Scientist: What is the target?

Colleague: It is FliS, a bacterial chaperone for flagellar secretion. The site is a largely helical surface, and the binder is a nanobody of 119 residues.

Scientist: The target sequence is MQNPQEVYMKKWLETASPVEIVIALYEKMESLLKDIVEMYEKEGENRDTKKEVELANRVSEILYYLKGTLDMKRGGEVAKNLNQFYGICISQLSKAMAEKNLELYKDLLKAIGEMKDAWQEVRKKTG

The starting nanobody is QVQLVESGGGLVQAGGSLRLSCTASGRTSGIFSMAWFRQAPGKEREFLATVYFLLDSTYYMDSVKGRFTISRDKGKNTVYLQMDSLKPEDTAVYYCTAVDNIYNPKTYWGQGTQVTVSS

Backbone model:
Amino acid sequence: MQNPQEVYMKKWLETASPVEIVIALYEKMESLLKDIVEMYEKEGENRDTKKEVELANRVSEILYYLKGTLDMKRGGEVAKNLNQFYGICISQLSKAMAEKNLELYKDLLKAIGEMKDAWQEVRKKTG
Amino acid sequence: QVQLVESGGGLVQAGGSLRLSCTASGRTSGIFSMAWFRQAPGKEREFLATVYFLLDSTYYMDSVKGRFTISRDKGKNTVYLQMDSLKPEDTAVYYCTAVDNIYNPKTYWGQGTQVTVSS
């Protein structure tokens, strides 16, 4: 039987499969966007715009990371489609921020959720 | 490829504190987590703590929880291990690791830094 600490090391190095970490990042983006949407719906023009920018910038960081780490040489059509998706998300986030546009934030949240669902299906088939 | 350099090790009295640093260089933009391990003489290598960059989350082994703190300096590609209330059993070589490329992860290891806690 392996040493319990060795089991922990292997579990930590392998505990979150790549797909699970991607899903966690999508869940983080959903949470951040939900906070922004709620801010608009409850506070409107009285909302803390400094906090909105902070939340949106965190979503942007995740989108740029997910896009930038795609293997465009080996990833085929899947990588190409994800790269386009992340590019559209980044553009829409930027536009939502610039226009102070609740509906663009809501559209982005919906799109993020739908792609998360697709990753969850990938996890089921590979898990 | 990623290179990791640990620093901050040394000799310290029991009850004291040390702060270890680990700086990543090379192709660092894909790194999504960094962690600390240690290996005491005659013992197996032991995981201690990890930080997941974009999730803003950390995880600690129970044996060090409350005494050790992992933290990150985003601007310098550096993580720290603040070690407080040190005990002689914390004597070990401390290793930094990084994992990059979230879609196909690879783990990198530093060369280690010695920590010696005297009674």

How should I read the results?

Colleague: Every structure and binding effect here is a computer prediction, not a measurement. Numbering runs sequentially along each chain, without an antibody scheme, and each mutant is built on and compared with the best design so far.

Scientist: In the binder's CDR3, I102 rests on the target's I21, V22 and Y65. Y103 contacts V22, T69, L70 and W119, and hydrogen-bonds to the L66 backbone. Is binding impaired by I102P+Y103F?

Colleague: Yes, severely, the prediction says. No reliable pose emerges. Proline constrains the loop and phenylalanine lacks the hydroxyl, so either could be responsible.

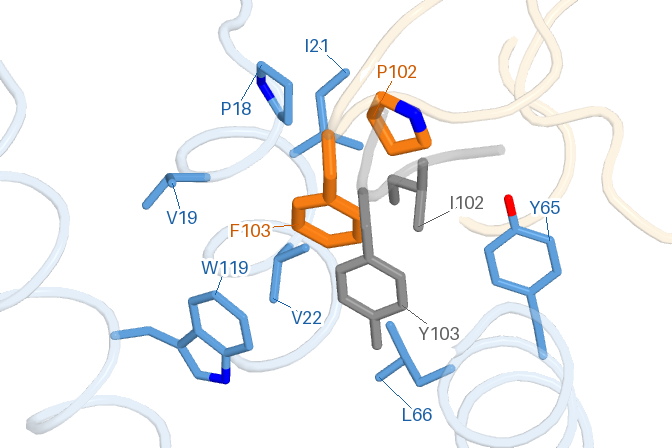
I102P+Y103F overlaid on the earlier pose near target I21, V22, Y65 and W119, with old side chains gray, new ones orange and target residues blue. In every panel, a dashed line is a polar contact in that particular model; some don't hold up in repeat predictions, and the text doesn't count them.

Scientist: Is Y103D alone, replacing that same ring, likely to make the binder stickier?

Colleague: No, likely far less sticky, with no dependable docking. Aspartate probably cannot fill the ring's space, and it brings a charge into largely nonpolar surroundings.

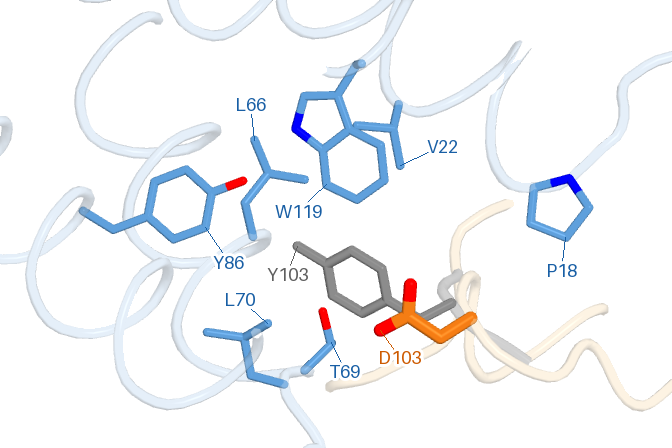
Y103D overlaid on the earlier pose near target V22, L66, L70 and W119.

Scientist: In CDR2, L55 lies against the target's A24 and L25, while Y59 has no lasting contact. Would L55S+Y59D leave binding unaffected?

Colleague: No, predicted binding drops sharply, and the pose becomes uncertain. Serine plausibly gives up leucine's hydrophobic contact, though the added charge at 59 may contribute.

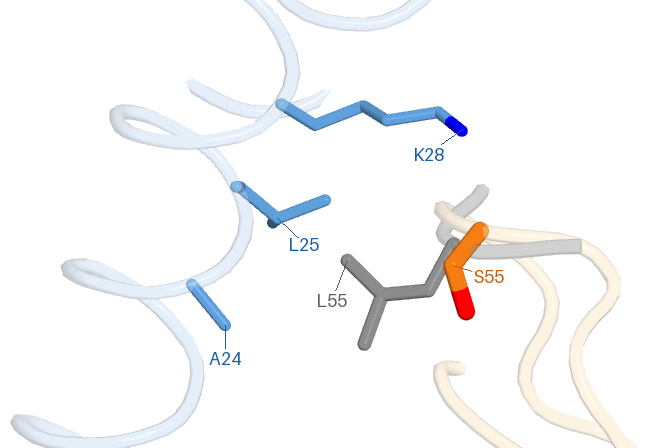
L55S overlaid on the earlier pose near target A24, L25 and K28.

Scientist: I31 in CDR1 only grazes the target's Y65. Is I31E expected to increase affinity?

Colleague: No, a decrease is expected, and the binder finds no convincing placement. Losing so faint a contact doesn't explain that.

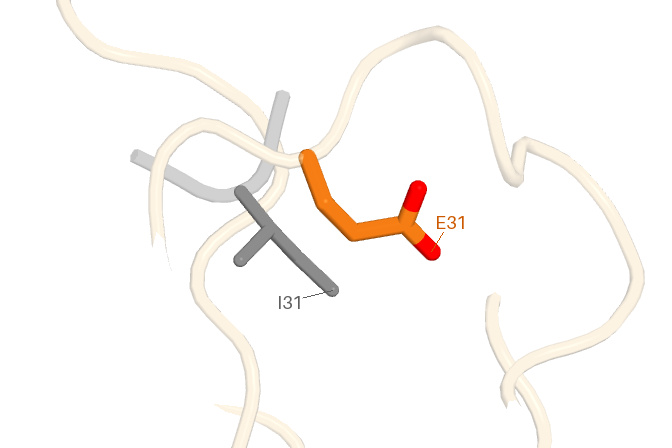
I31E, with no target residue close enough to draw.

Scientist: The binder's A35 in CDR1 makes no steady contact, and D56 in CDR2 forms a salt bridge with the target's R58. Where does A35V+D56E stand against the best design so far?

Colleague: Ahead in the predictions, so both replacements carry forward. The pose shifts, E56 keeps the bridge, and V35 still has no steady contact. Glutamate's longer reach may help, or valine may firm up the nanobody; their effects can't be separated.

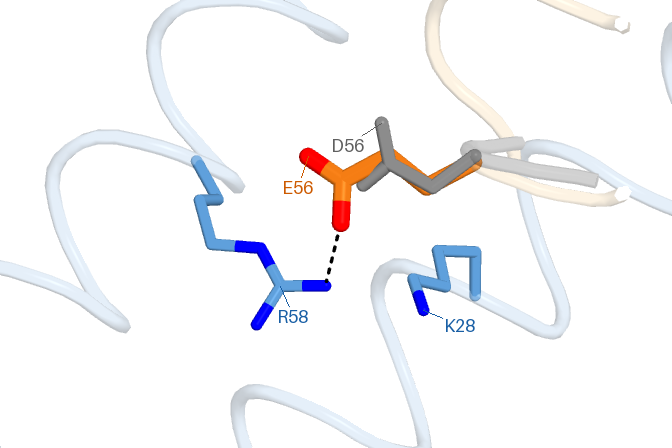
D56E beside target K28 and R58.

Scientist: Back at the binder's I31, which brushes Y65, is binding impaired by I31K?

Colleague: Yes, the computed loss is large, with no trustworthy pose. Both charges fare poorly here, so perhaps isoleucine's nonpolar bulk supports the shape of CDR1.

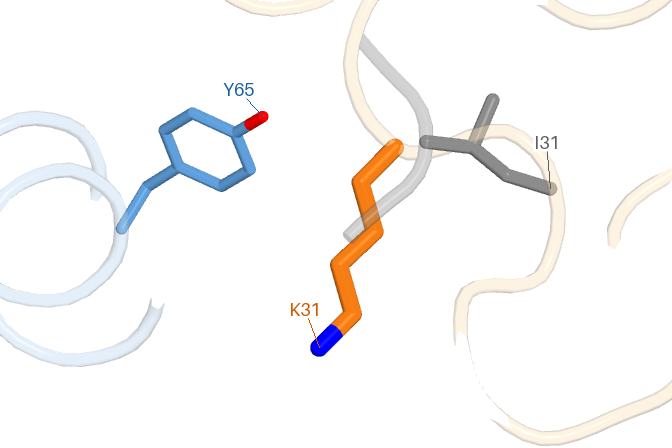
I31K overlaid on the earlier pose near target Y65.

Scientist: L54 in CDR2 touches the target's L25, E61, I62 and Y65, and Y103 still sits among V22, L66, T69, L70 and W119. Is L54I+Y103L likely to make it stickier?

Colleague: No, likely much less sticky, and no clear binding mode appears. Both new residues are hydrophobic, which suggests that shape or the tyrosine's hydrogen bond matters too.

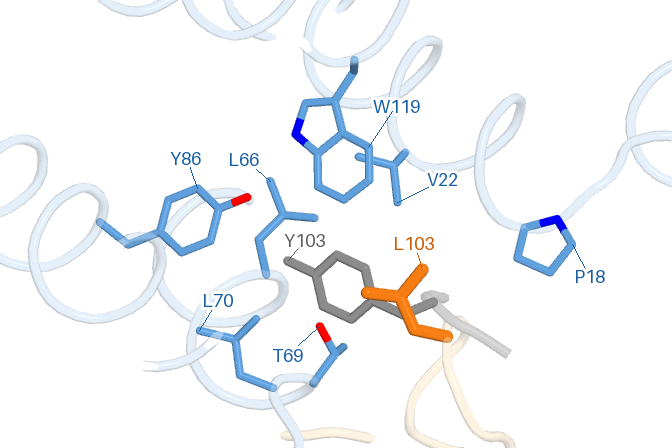
Y103L with target V22, L66, L70 and W119.

Scientist: F32 in CDR1 leans on the target's I21 and Y65. Is it true that F32Y would leave binding unaffected?

Colleague: No, modelled binding rises, and Y32 is kept. The pose shifts, but the ring has the same partners. Tyrosine preserves the aromatic packing; the contacts don't reveal what its hydroxyl adds.

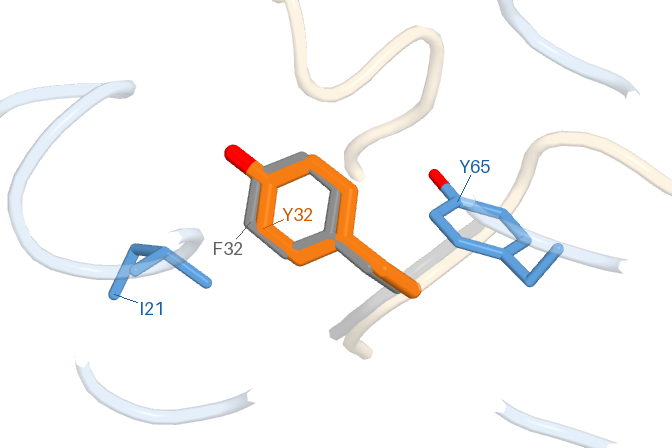
F32Y with target I21 and Y65.

Scientist: The binder's I102 still contacts I21, V22 and Y65. Is I102T expected to increase affinity?

Colleague: No, a large decrease is expected. T102 retains I21 and Y65 but loses V22. The binder's Y32, Y52 and Y103 also lose Y65, I21 and L66 respectively, although L54 picks up L25. A smaller, more polar residue seems to loosen the whole hydrophobic cluster.

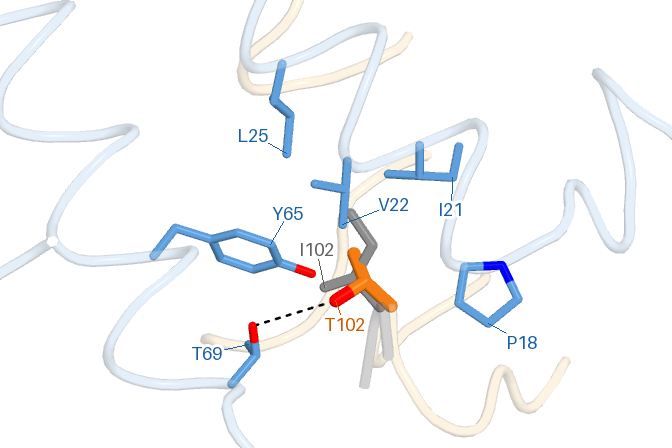
I102T with target I21, V22 and Y65.

Scientist: In CDR1, S29 just skims the target's Y65, and G30 hydrogen-bonds to it through the backbone. Where does S29A+G30N stand?

Colleague: About level by prediction, so it isn't adopted. A29 remains marginal, while N30 keeps the bond and reaches T69. The binder's F37 and L54 also gain M9 and L25. Extra contacts need not mean a better design.

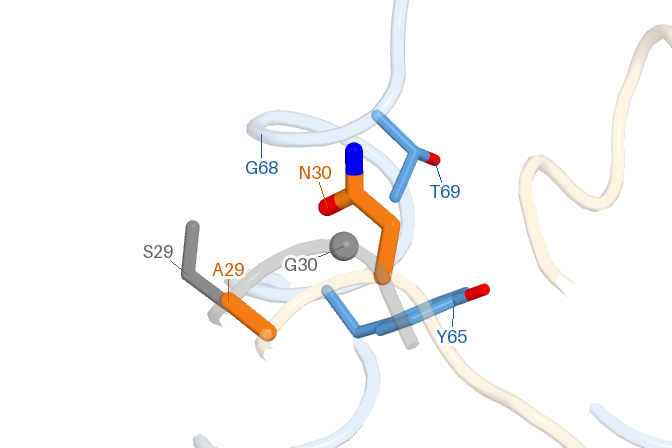
S29A+G30N with target Y65, G68 and T69.

Scientist: Given that backbone bond from G30 to Y65, is binding impaired by G30P?

Colleague: Yes, predicted binding is badly impaired, and no firm pose remains. Proline has no amide hydrogen and restricts backbone angles, either of which could disrupt the bond.

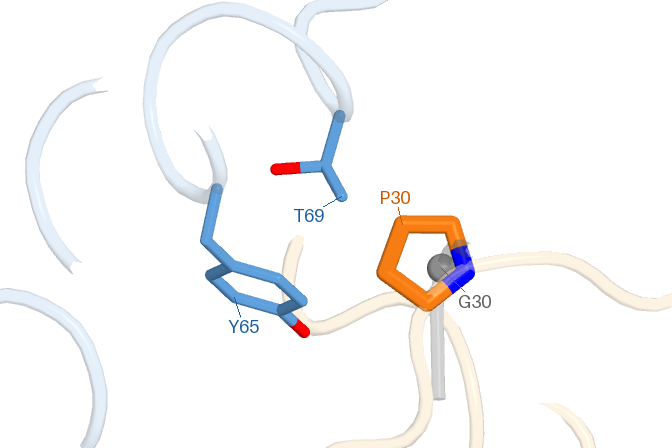
G30P with target Y65 and T69.

Scientist: Is G30F+Y32M likely to make it stickier? It replaces that glycine and the tyrosine resting on the target's I21 and Y65.

Colleague: No, likely far less sticky. F30 keeps the backbone bond and lies against Y65, G68 and T69, but M32 holds only I21. Losing the ring at 32 may be the cost, though bulk at 30 could also strain the loop.

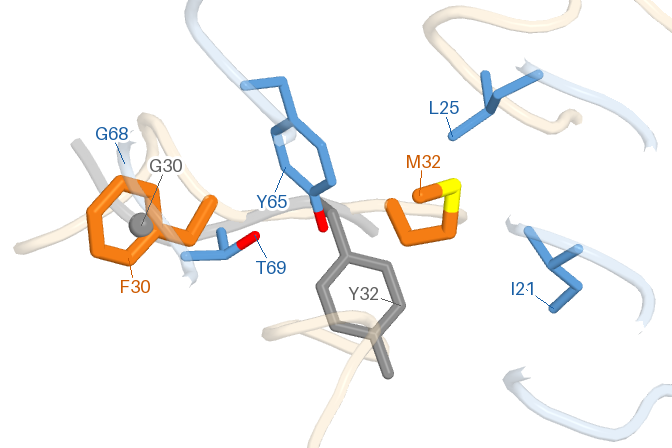
G30F+Y32M with target I21, Y65, G68 and T69.

Scientist: Neither S33 in CDR1 nor T107 in CDR3 touches the target consistently. Would S33A+T107M leave binding unaffected?

Colleague: No, computed binding rises greatly, and both are carried forward. A33 meets the target's W12, and M107 covers M9 and W12. The binder's Y32 also reaches W12, T50 hydrogen-bonds to it, and framework R45 contacts Y8. Swapping two polar side chains for nonpolar ones probably makes a better seat for the tryptophan, but the credit belongs to the pair.

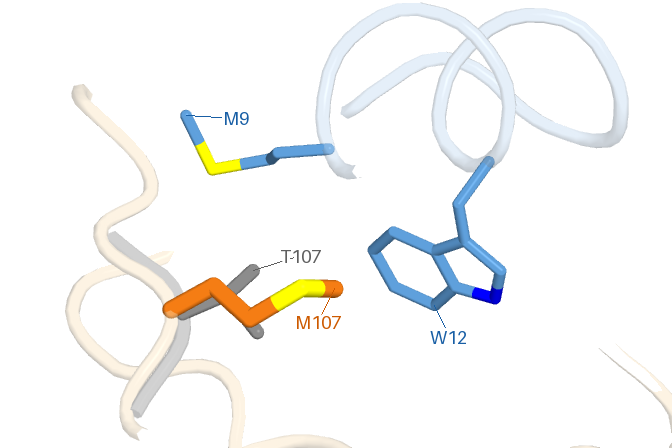
T107M with target M9 and W12.

Scientist: In CDR3, N101 lightly touches the target's Y65 and T69, and K106 grazes M9. Is N101S+K106S expected to increase affinity?

Colleague: No real change is expected, and the best design so far stays. The serines only brush Y65 and M9 respectively, so these side chains look peripheral.

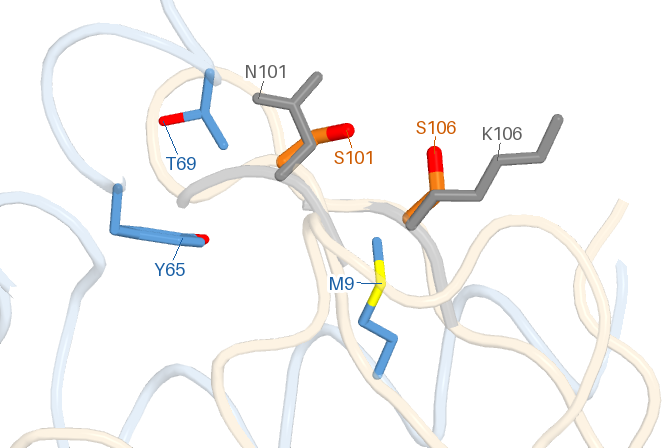
N101S+K106S with target M9, Y65 and T69.

Scientist: The binder's L55 now nestles against I21, A24 and L25. Where does L55R stand?

Colleague: Far behind in the modelling, without a credible pose. Arginine puts a long, charged chain on a nonpolar patch near the target's K28. Together with the earlier serine mutant, this suggests that 55 needs a hydrophobic residue.

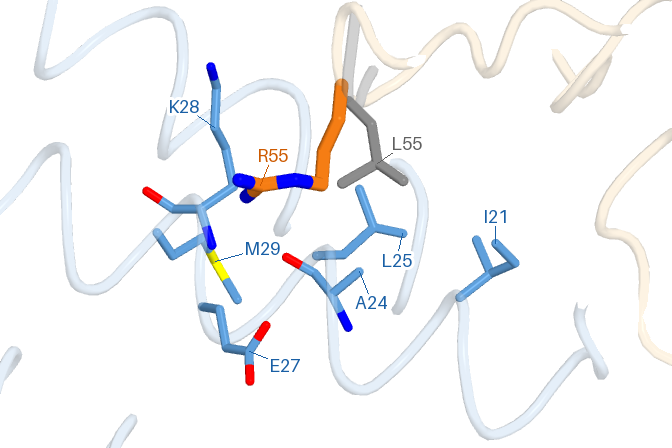
L55R overlaid on the earlier pose near target I21, A24, L25 and K28.

Scientist: Y52 in CDR2 spans the target's W12 and I21, while Y103 bonds to L66 and contacts T69, L70 and W119. Is binding impaired by Y52N+Y103P?

Colleague: Yes, heavily, as predicted without any settled pose. Two aromatic contacts go at once and proline may distort CDR3, so the blame can't be divided.

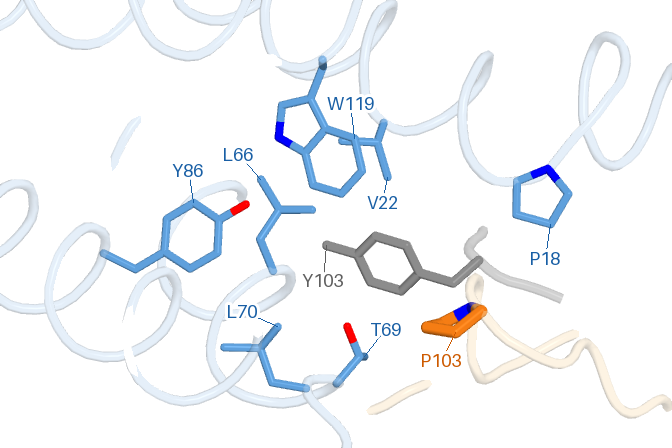
Y103P with target V22, L66, L70 and W119.

Scientist: The binder's Y32 touches W12, I21 and Y65, and Y52 shares W12 and I21. Is Y32W+Y52M likely to make it stickier?

Colleague: No, likely much less sticky. W32 loses the target's W12, and M52 loses I21. The binder's A33 and V35 also leave W12, and R45 leaves Y8. L54 and I102 gain L25, and E56 bridges to K28, but these apparently can't make up for the disturbed fit around W12.

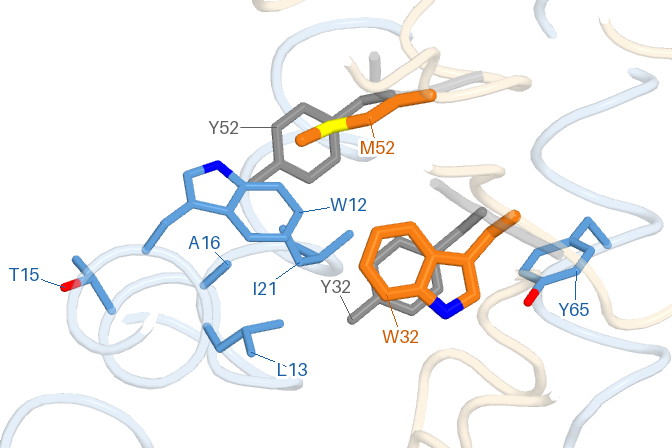
Y32W+Y52M with target W12, I21 and Y65.

Scientist: Which design comes out best overall?

Colleague: The one carrying F32Y+S33A+A35V+D56E+T107M, predicted to bind far better than the start, with a confidently modelled interface.

Its sequence is QVQLVESGGGLVQAGGSLRLSCTASGRTSGIYAMVWFRQAPGKEREFLATVYFLLESTYYMDSVKGRFTISRDKGKNTVYLQMDSLKPEDTAVYYCTAVDNIYNPKMYWGQGTQVTVSS

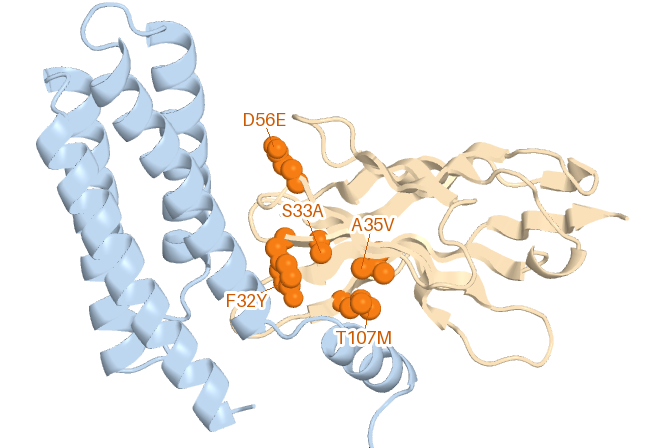
The whole final complex, with the target pale blue, the binder pale orange and side chains that differ from the start as orange spheres.

Scientist: So what does this target want from a binder?

Colleague: The predictions favor a close, mostly nonpolar fit in neighbouring areas. The target's W12 is enclosed by binder residues including Y32, A33, V35, Y52 and M107, with a hydrogen bond from T50. The surface around I21, V22, L25 and Y65 suits aliphatic residues such as L54, L55 and I102, plus the tyrosine at 32. Toward L66, L70 and W119, tyrosine is favored at 103, offering both a ring and a hydrogen bond; every mutant replacing it falls far behind, though only aspartate is tested alone.

Among polar contacts, the favored design keeps an acid at binder position 56 facing R58, and a backbone at 30 free to bond with Y65. Positions 29, 101 and 106 appear tolerant of small side chains. The predictions argue against charge at 31, 55 or 103, proline at 30, a smaller polar residue at 102, and new contacts that come at the expense of the packing around W12.